# A nanobody against a gamma-butyrobetaine hydroxylase-like domain

A tryptophan on a helix stood out in a site otherwise built from strands and loops. It belonged to the target, a gamma-butyrobetaine hydroxylase-like N-terminal domain-containing protein from Gammaproteobacteria. No experiments back the structures or binding outcomes here; all are predictions.

Target: MNAPQAIRNLRGPGQLLLQWEDGEHSLSHTRLRGACPCSQCRAARLSGGISLVRDDVRVVQIESQGYGVQLVFSDGHERGIYPWAYLRDLVSK

Starting nanobody: DVQLVESGGGLVQPGGSLRLSCAASGFALSGFDMSWFRQAPGKEREFIGAITYDGGKTYYADSEKGRFTISRDNSKNTLYLQMNSLRPEDTAVYYCAAERVLTVSNIRYLPYWGQGTLVTVSS

The two are predicted to dock like this:
């Protein structure tokens, strides 16, 4: 999978910036939280629940997983591992 | 030794202006996205504004309503916050923060924080 060349986390404005060969892309922390790909979050979306993502949620920790990153959020949610391909799909929408 | 040191705080009357500085030592600001935050007594730390490493993009909290301007001078290794039309509710300790670019080979997110400078807005 094509990893980004650089990642920048702007905790204050709640933006994750991802640099690939075609340029810089931005994903808000609230969008990342709402699109968390962990099994718990996917199950909640599939059950038809309304995603109540606080607009003040922030990415407070980032850990490498080789094929992507684990994002830890200020609401305590830490289960989401975001593969590079998934992040690439999110910036395309 | 990496350090961020804020300065320029003090007592100012409502409607007044202050310019805060955040000087970096031990590292070059040119590689870092920079932010200002504040914390009033008994409150959580609040975002004020951010500016990207190259100065190309700025972000402001809605609460400022265009009263504050963030800027940077990489040649002086310094971040600034111009605060105008100050109000008593702007009374707080103001902090700067630095966030480095992460690469696949080094994805450790460790922002640096300054020690803070006190701004008091009172008649």
């Amino acid at each position: 999978m094509n990893a980004p060349q650089a990642i920048r986390n702007l905790r204050g404005p709640g933006q994750l910036l991802l640099q690939w060969e075609d340029g810089e892309h931005s994903l808000s922390h609230t969008r990342l939280r709402g699109a968390c790909p962990c099994s718990q979050c996917r199950a909640a979306r599939l059950s038809g629940g309304i995603s109540l993502v606080r607009d003040d949620v922030r990415v407070v920790q980032i850990e490498s997983q080789g094929y992507g990153v684990q994002l830890v959020f200020s609401d305590g949610h830490e289960r989401g591992i975001y593969p590079w391909a998934y992040l690439r799909d999110l910036v395309s929408k | 030794d990496v350090q961020l040191v804020e300065s320029g705080g003090g007592l100012v009357q409502p409607g007044g202006s202050l310019r805060l500085s955040c000087a970096a030592s031990g590292f070059a600001l040119s590689g870092f996205d920079m932010s200002w935050f504040r914390q009033a007594p008994g409150k959580e730390r609040e975002f004020i504004g951010a500016i990207t490493y190259d100065g190309g993009k700025t972000y402001y909290a809605d609460s400022e309503k265009g009263r504050f301007t963030i800027s940077r001078d990489n040649s002086k290794n310094t971040l600034y916050l111009q605060m105008n039309s100050l109000r008593p509710e702007d009374t707080a300790v103001y902090y700067c923060a630095a966030e480095r670019v992460l690469t696949v080979s080094n994805i450790r997110y460790l922002p640096y924080w300054g020690q803070g400078t006190l701004v008091t807005v009172s008649s």

Numbering is sequential along each chain, not by an antibody scheme. Replacements were always in the binder, each step starting from the current lead, the best design so far.

## CDR3 along the target's strands

Step 1 changed Ala28 to Thr and Ile107 to Leu. Ala28 had no steady contact; Ile107 lay against target Ile62, Ser64, Val69 and Trp84. With both in place, predicted binding was stronger, and this became the current lead. Thr28 stayed free and Leu107 kept all but Ile62, so the contacts did not explain the gain.

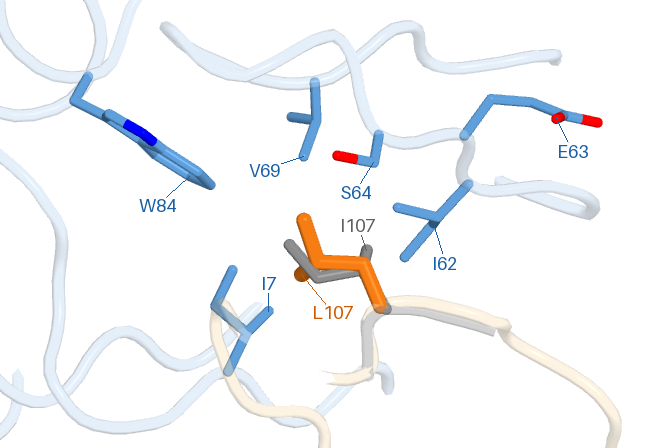
Ile107 to Leu near target Ile62, Ser64, Val69 and Trp84, with the old side chain gray, the new orange and the target blue. Here and below, any dashes link polar atoms that lie close in one sampled model; only those that persist from model to model count as bonds in the text.

Step 2 changed Val101, against target Arg8, to Asp, and Tyr109, hydrogen-bonded to target Asn9 and Arg11, to Trp. Modelled engagement was greatly impaired. Asp101 formed a salt bridge with Arg8, but Trp109 made no steady contact, perhaps because its larger ring did not fit.

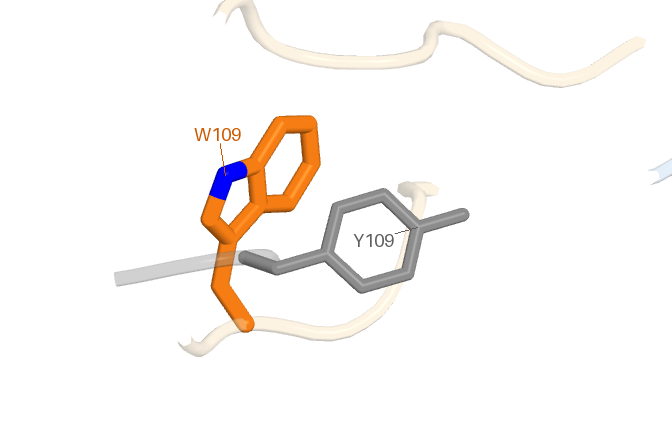
Tyr109 to Trp, with the old binder laid onto the new pose.

Step 3 changed Leu102 to Trp and Thr103 to Leu. Leu102 held target Ile7 by packing and a backbone hydrogen bond; Thr103 grazed target Gln5. The computed verdict was strongly unfavorable. Trp102 kept those contacts and added target Ile62, while Leu103 stayed peripheral, leaving no obvious cause.

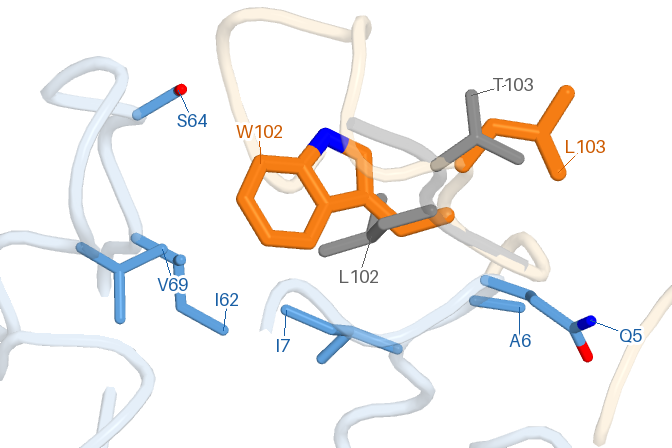
Leu102 to Trp and Thr103 to Leu near target Gln5, Ile7 and Ile62.

Step 4 changed Leu102, on target Ile7, to Phe, and Leu107, on target Ser64, Val69 and Trp84, to Asp. Predicted affinity declined sharply. Phe102 reached further across the patch, but Asp107 largely let go. A carboxylate probably suited this mostly nonpolar surface poorly.

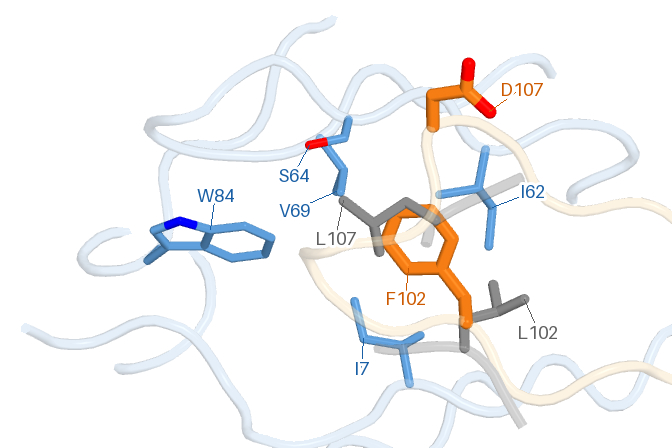
Leu102 to Phe and Leu107 to Asp near target Ile7, Val69 and Trp84.

## The target's N-terminal strand and flanking loops

Step 5 changed Ala50, against target Pro13, to Lys, and Tyr109, the partner of target Asn9 and Arg11, to Gln. Carrying these, the binder was expected to attach far less firmly. It could not be placed reliably; crowding by lysine or loss of the aromatic ring might have contributed.

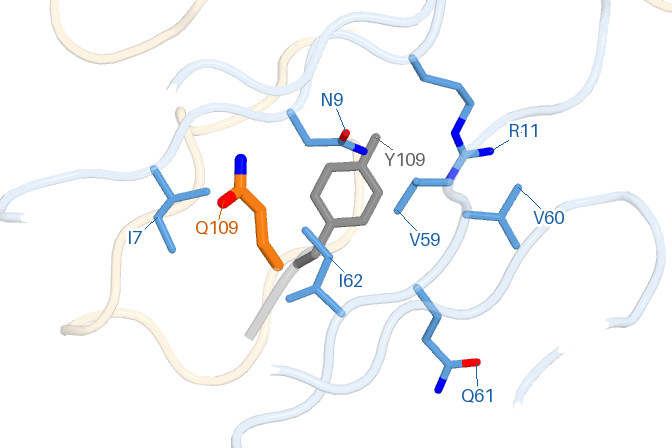
Tyr109 to Gln, laid onto the earlier design's pose, near target Asn9, Arg11 and Ile62.

Step 6 changed Val104 to Ile and Pro111 to Phe. Val104 had skimmed target Ala3, Pro4 and Trp84, and Pro111 had skimmed target Arg11. The variant was predicted to bind more tightly and became the current lead. Ile104 rested on Ala3 and Phe111 on Arg11, suggesting that larger side chains closed gaps, though neither was tested alone.

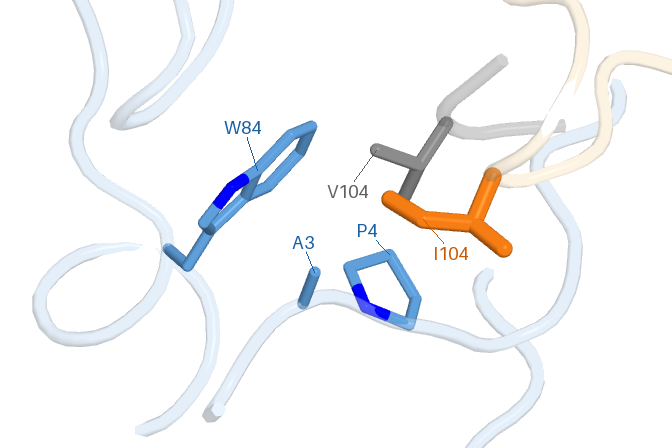
Val104 to Ile near target Ala3, Pro4 and Trp84.

Step 7 changed both Asp33 and Val101 to Glu. Asp33 had formed a salt bridge with target Arg8, which Val101 also touched. With these in place, computed binding was far weaker. No dependable arrangement emerged; possibly two longer acids could not fit around one arginine.

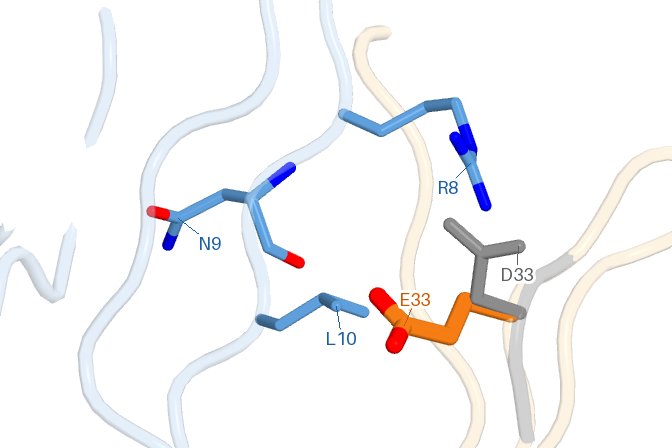
Asp33 to Glu, laid onto the earlier design's pose, near target Arg8, Asn9 and Leu10.

## The CDR2 loop

Step 8 changed Asp54 to Asn and Gly56 to Arg, neither in steady contact with the target. Predicted engagement was preserved, and the current lead stayed. Both new side chains remained off the interface, which probably explained the indifference.

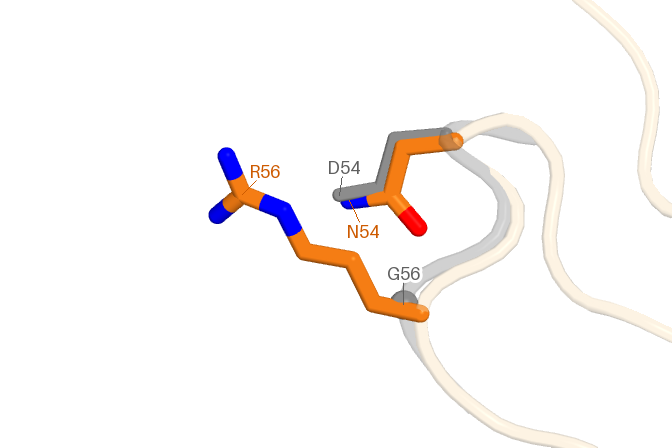
Asp54 to Asn and Gly56 to Arg, with no target residue close enough to draw.

## CDR3 and the target's N-terminal segment

Step 9 changed both Glu99 and Ile104 to Leu. Glu99 had hydrogen-bonded to target Asn9 and the Arg11 backbone; Ile104 touched target Ala3. The modelled verdict was strongly unfavorable. The binder's placement was uncertain, but leucine's side chain cannot make those hydrogen bonds, a plausible cost.

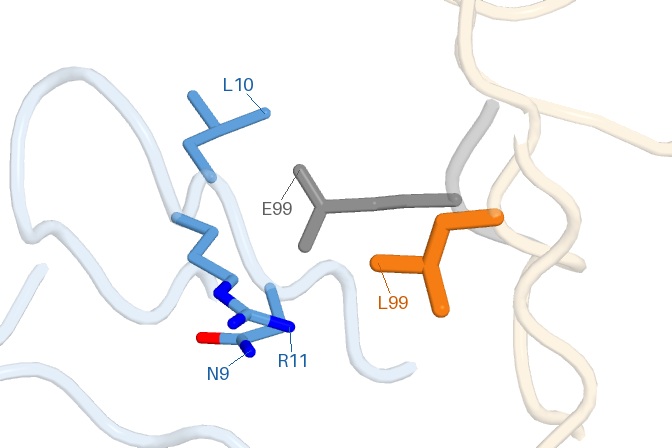
Glu99 to Leu near target Asn9, Leu10 and Arg11.

Step 10 changed the same residues, Glu99 to Val and Ile104 to Thr. Predicted affinity declined steeply. Thr104 met target Gln5, Val99 only brushed Asn9, and binder Tyr109 lost its bond to Arg11. The glutamate may have supported a wider polar network.

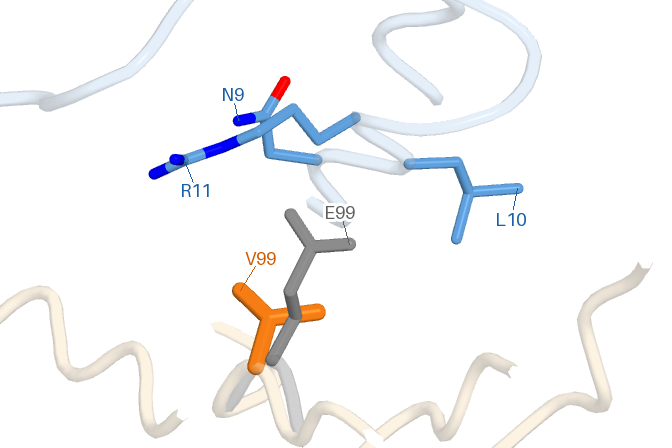
Glu99 to Val near target Asn9, Leu10 and Arg11.

Step 11 changed Tyr53 in CDR2, at the fringe of target Arg8, to Phe, and Thr103, grazing target Gln5 and Ala6, to His. The binder was expected to attach about as firmly, and the current lead stayed. Both contacts remained marginal, so little was probably at stake.

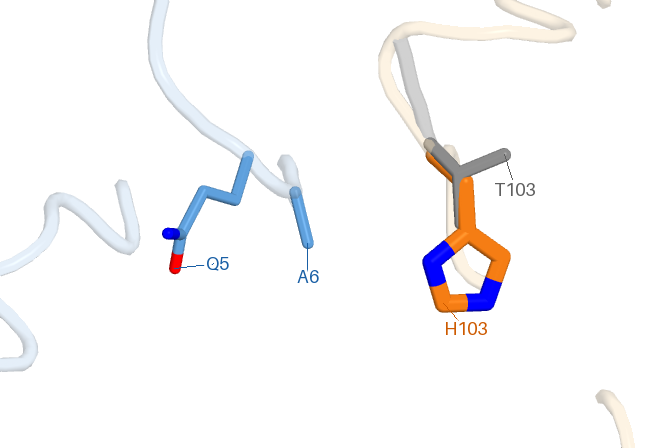
Thr103 to His near target Gln5 and Ala6.

Step 12 changed Leu102, against target Ile7 and Ile62, to Asp, and Phe111, against target Arg11, to Asn. The variant was predicted to bind much less tightly. Asp102 lost both packing and backbone bond, and Asn111 hardly reached Arg11. A charge beside two isoleucines was likely costly.

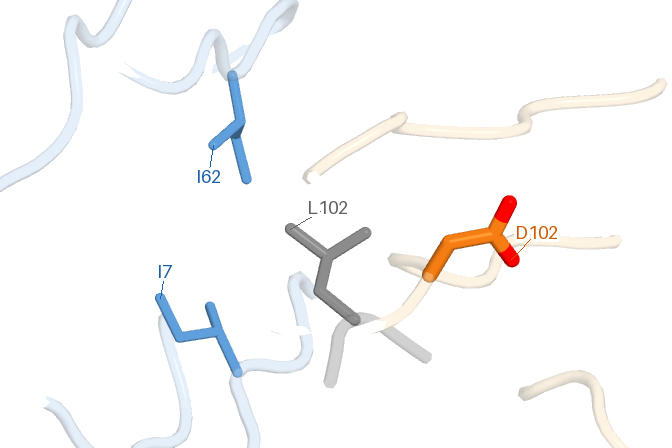
Leu102 to Asp near target Ile7 and Ile62.

Step 13 changed Tyr109, bonded to target Asn9 and Arg11, to Met, and Phe111, on that arginine, to Trp. With both in place, modelled binding was far weaker. Both still packed against the target, but Met109 lacked the hydrogen bonds, suggesting that packing alone was insufficient there.

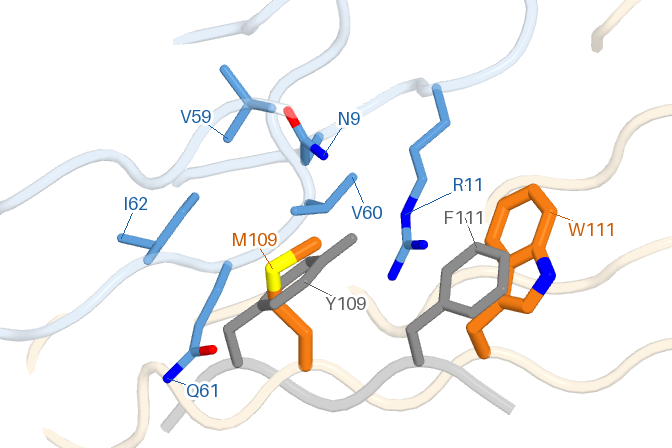
Tyr109 to Met and Phe111 to Trp near target Asn9, Arg11 and Ile62.

Step 14 changed Thr103, near target Gln5 and Ala6, to Leu, and Phe111, on target Arg11, to Asp. Predicted engagement was severely impaired. Leu103 stayed peripheral, while Asp111 formed a salt bridge with Arg11 that may have been a poor substitute for a ring lying against the arginine.

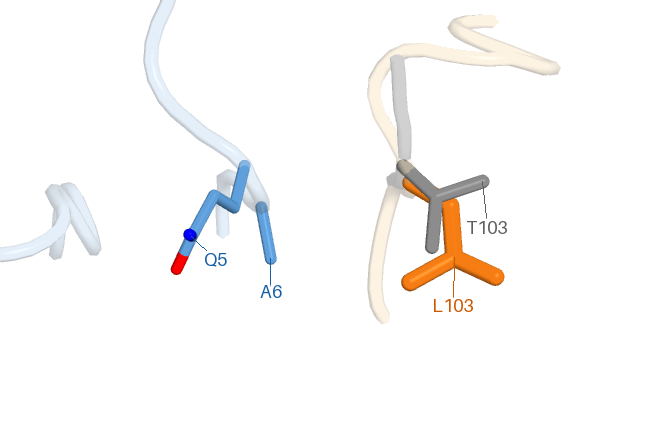
Thr103 to Leu near target Gln5 and Ala6.

Step 15 changed Glu99 to Met and Tyr109 to Leu; both had hydrogen-bonded to target Asn9 and Arg11. The computed verdict was heavily unfavorable. No reliable complex emerged, plausibly because nonpolar side chains left those target groups without partners.

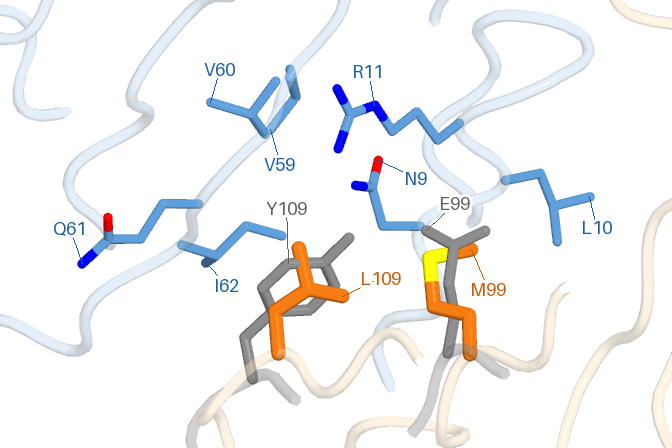
Tyr109 to Leu and Glu99 to Met near target Asn9, Arg11 and Ile62.

## Around target Arg8 and the interface rim

Step 16 changed Thr52, which brushed target Arg8, to Ser, and Gly56, without steady contact, to Arg. Predicted affinity improved, making this the current lead. Neither position gained contacts, but binder Tyr59 acquired a hydrogen bond to Arg8. The effect may have been indirect; Arg56 had also appeared in the neutral step 8, and neither replacement was isolated.

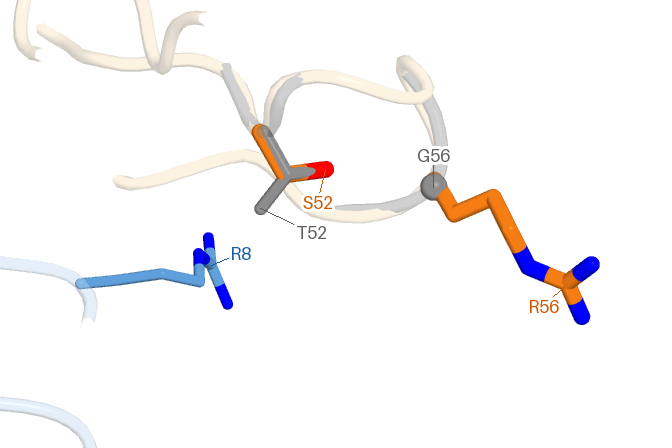
Thr52 to Ser and Gly56 to Arg, with target Arg8.

Step 17 changed Thr103, still grazing target Gln5 and Ala6, to Leu, and Leu110, off the interface, to Glu. The binder was expected to attach about as firmly, and the current lead stayed. Binder Ile104 gained contacts with target Gln5 and Trp84, perhaps offsetting the loss of the Tyr59 bond. This tolerance of Leu103 suggested that its companions caused the declines in steps 3 and 14.

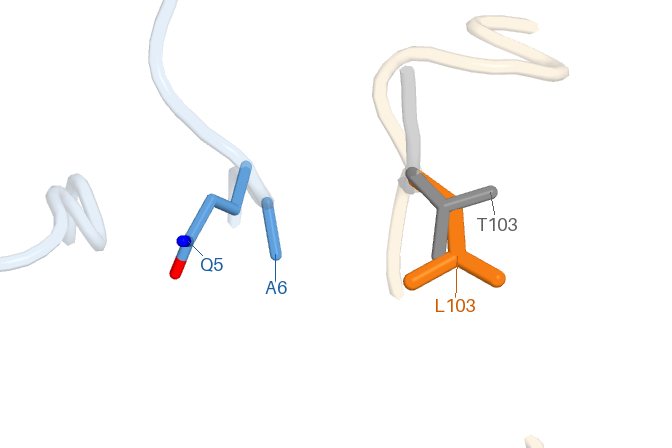
Thr103 to Leu beside target Gln5 and Ala6.

Step 18 changed Val101, against target Arg8, to Ile, and Phe111, against target Arg11, to Asn. The variant was predicted to bind less tightly. Ile101 kept its contact and Asn111 hydrogen-bonded to Arg11, but binder Tyr59 lost its bond to Arg8. That loss or the missing ring may have mattered.

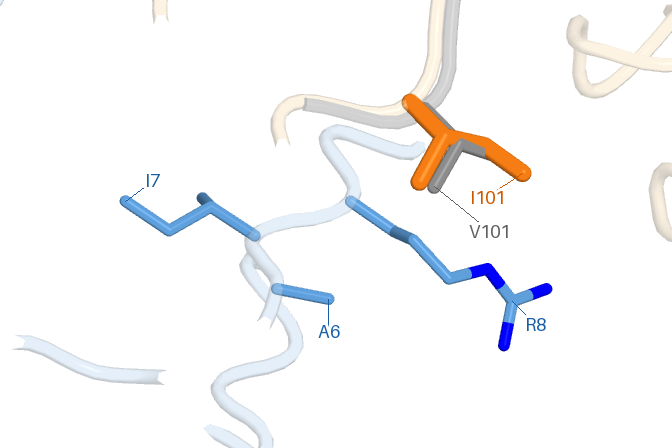
Val101 to Ile near target Ala6, Ile7 and Arg8.

## The whole interface

The best design came from step 16, with predicted binding far better than at the start. It carried Ala28 to Thr, Thr52 to Ser, Gly56 to Arg, Val104 to Ile, Ile107 to Leu and Pro111 to Phe.

Final nanobody: DVQLVESGGGLVQPGGSLRLSCAASGFTLSGFDMSWFRQAPGKEREFIGAISYDGRKTYYADSEKGRFTISRDNSKNTLYLQMNSLRPEDTAVYYCAAERVLTISNLRYLFYWGQGTLVTVSS

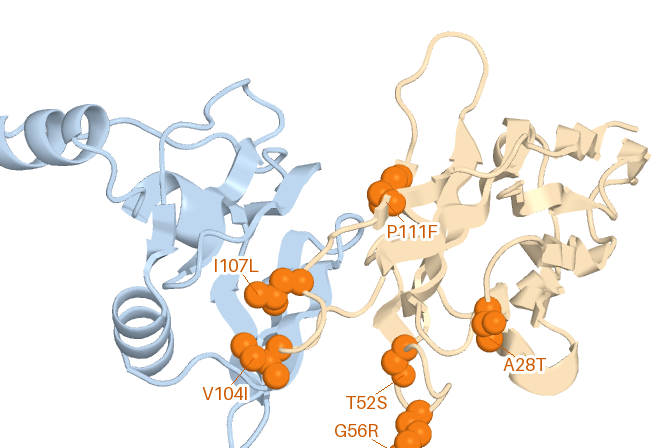
The final complex, with the target pale blue, the binder pale orange and side chains that differ from the start as orange spheres.

The predictions favored hydrogen-bonding partners for target Asn9 and Arg11, supplied by binder Glu99 and Tyr109, with Phe111 lying against that arginine. They favored medium-sized nonpolar side chains on the hydrophobic patch: binder Leu102 at target Ile7 and Ile62, and Leu107 at target Trp84. Around target Arg8, they favored the binder's short acid Asp33, compact Val101 and hydrogen-bonding Tyr59. Peripheral binder positions such as 54, 103 and 110 appeared tolerant.

Because replacements came in pairs, individual preferences remain inferences. The predictions argued against replacing Glu99 or Tyr109, putting acids on the hydrophobic patch or aromatics at 102, and trading nonpolar side chains for acids simply because an arginine was nearby.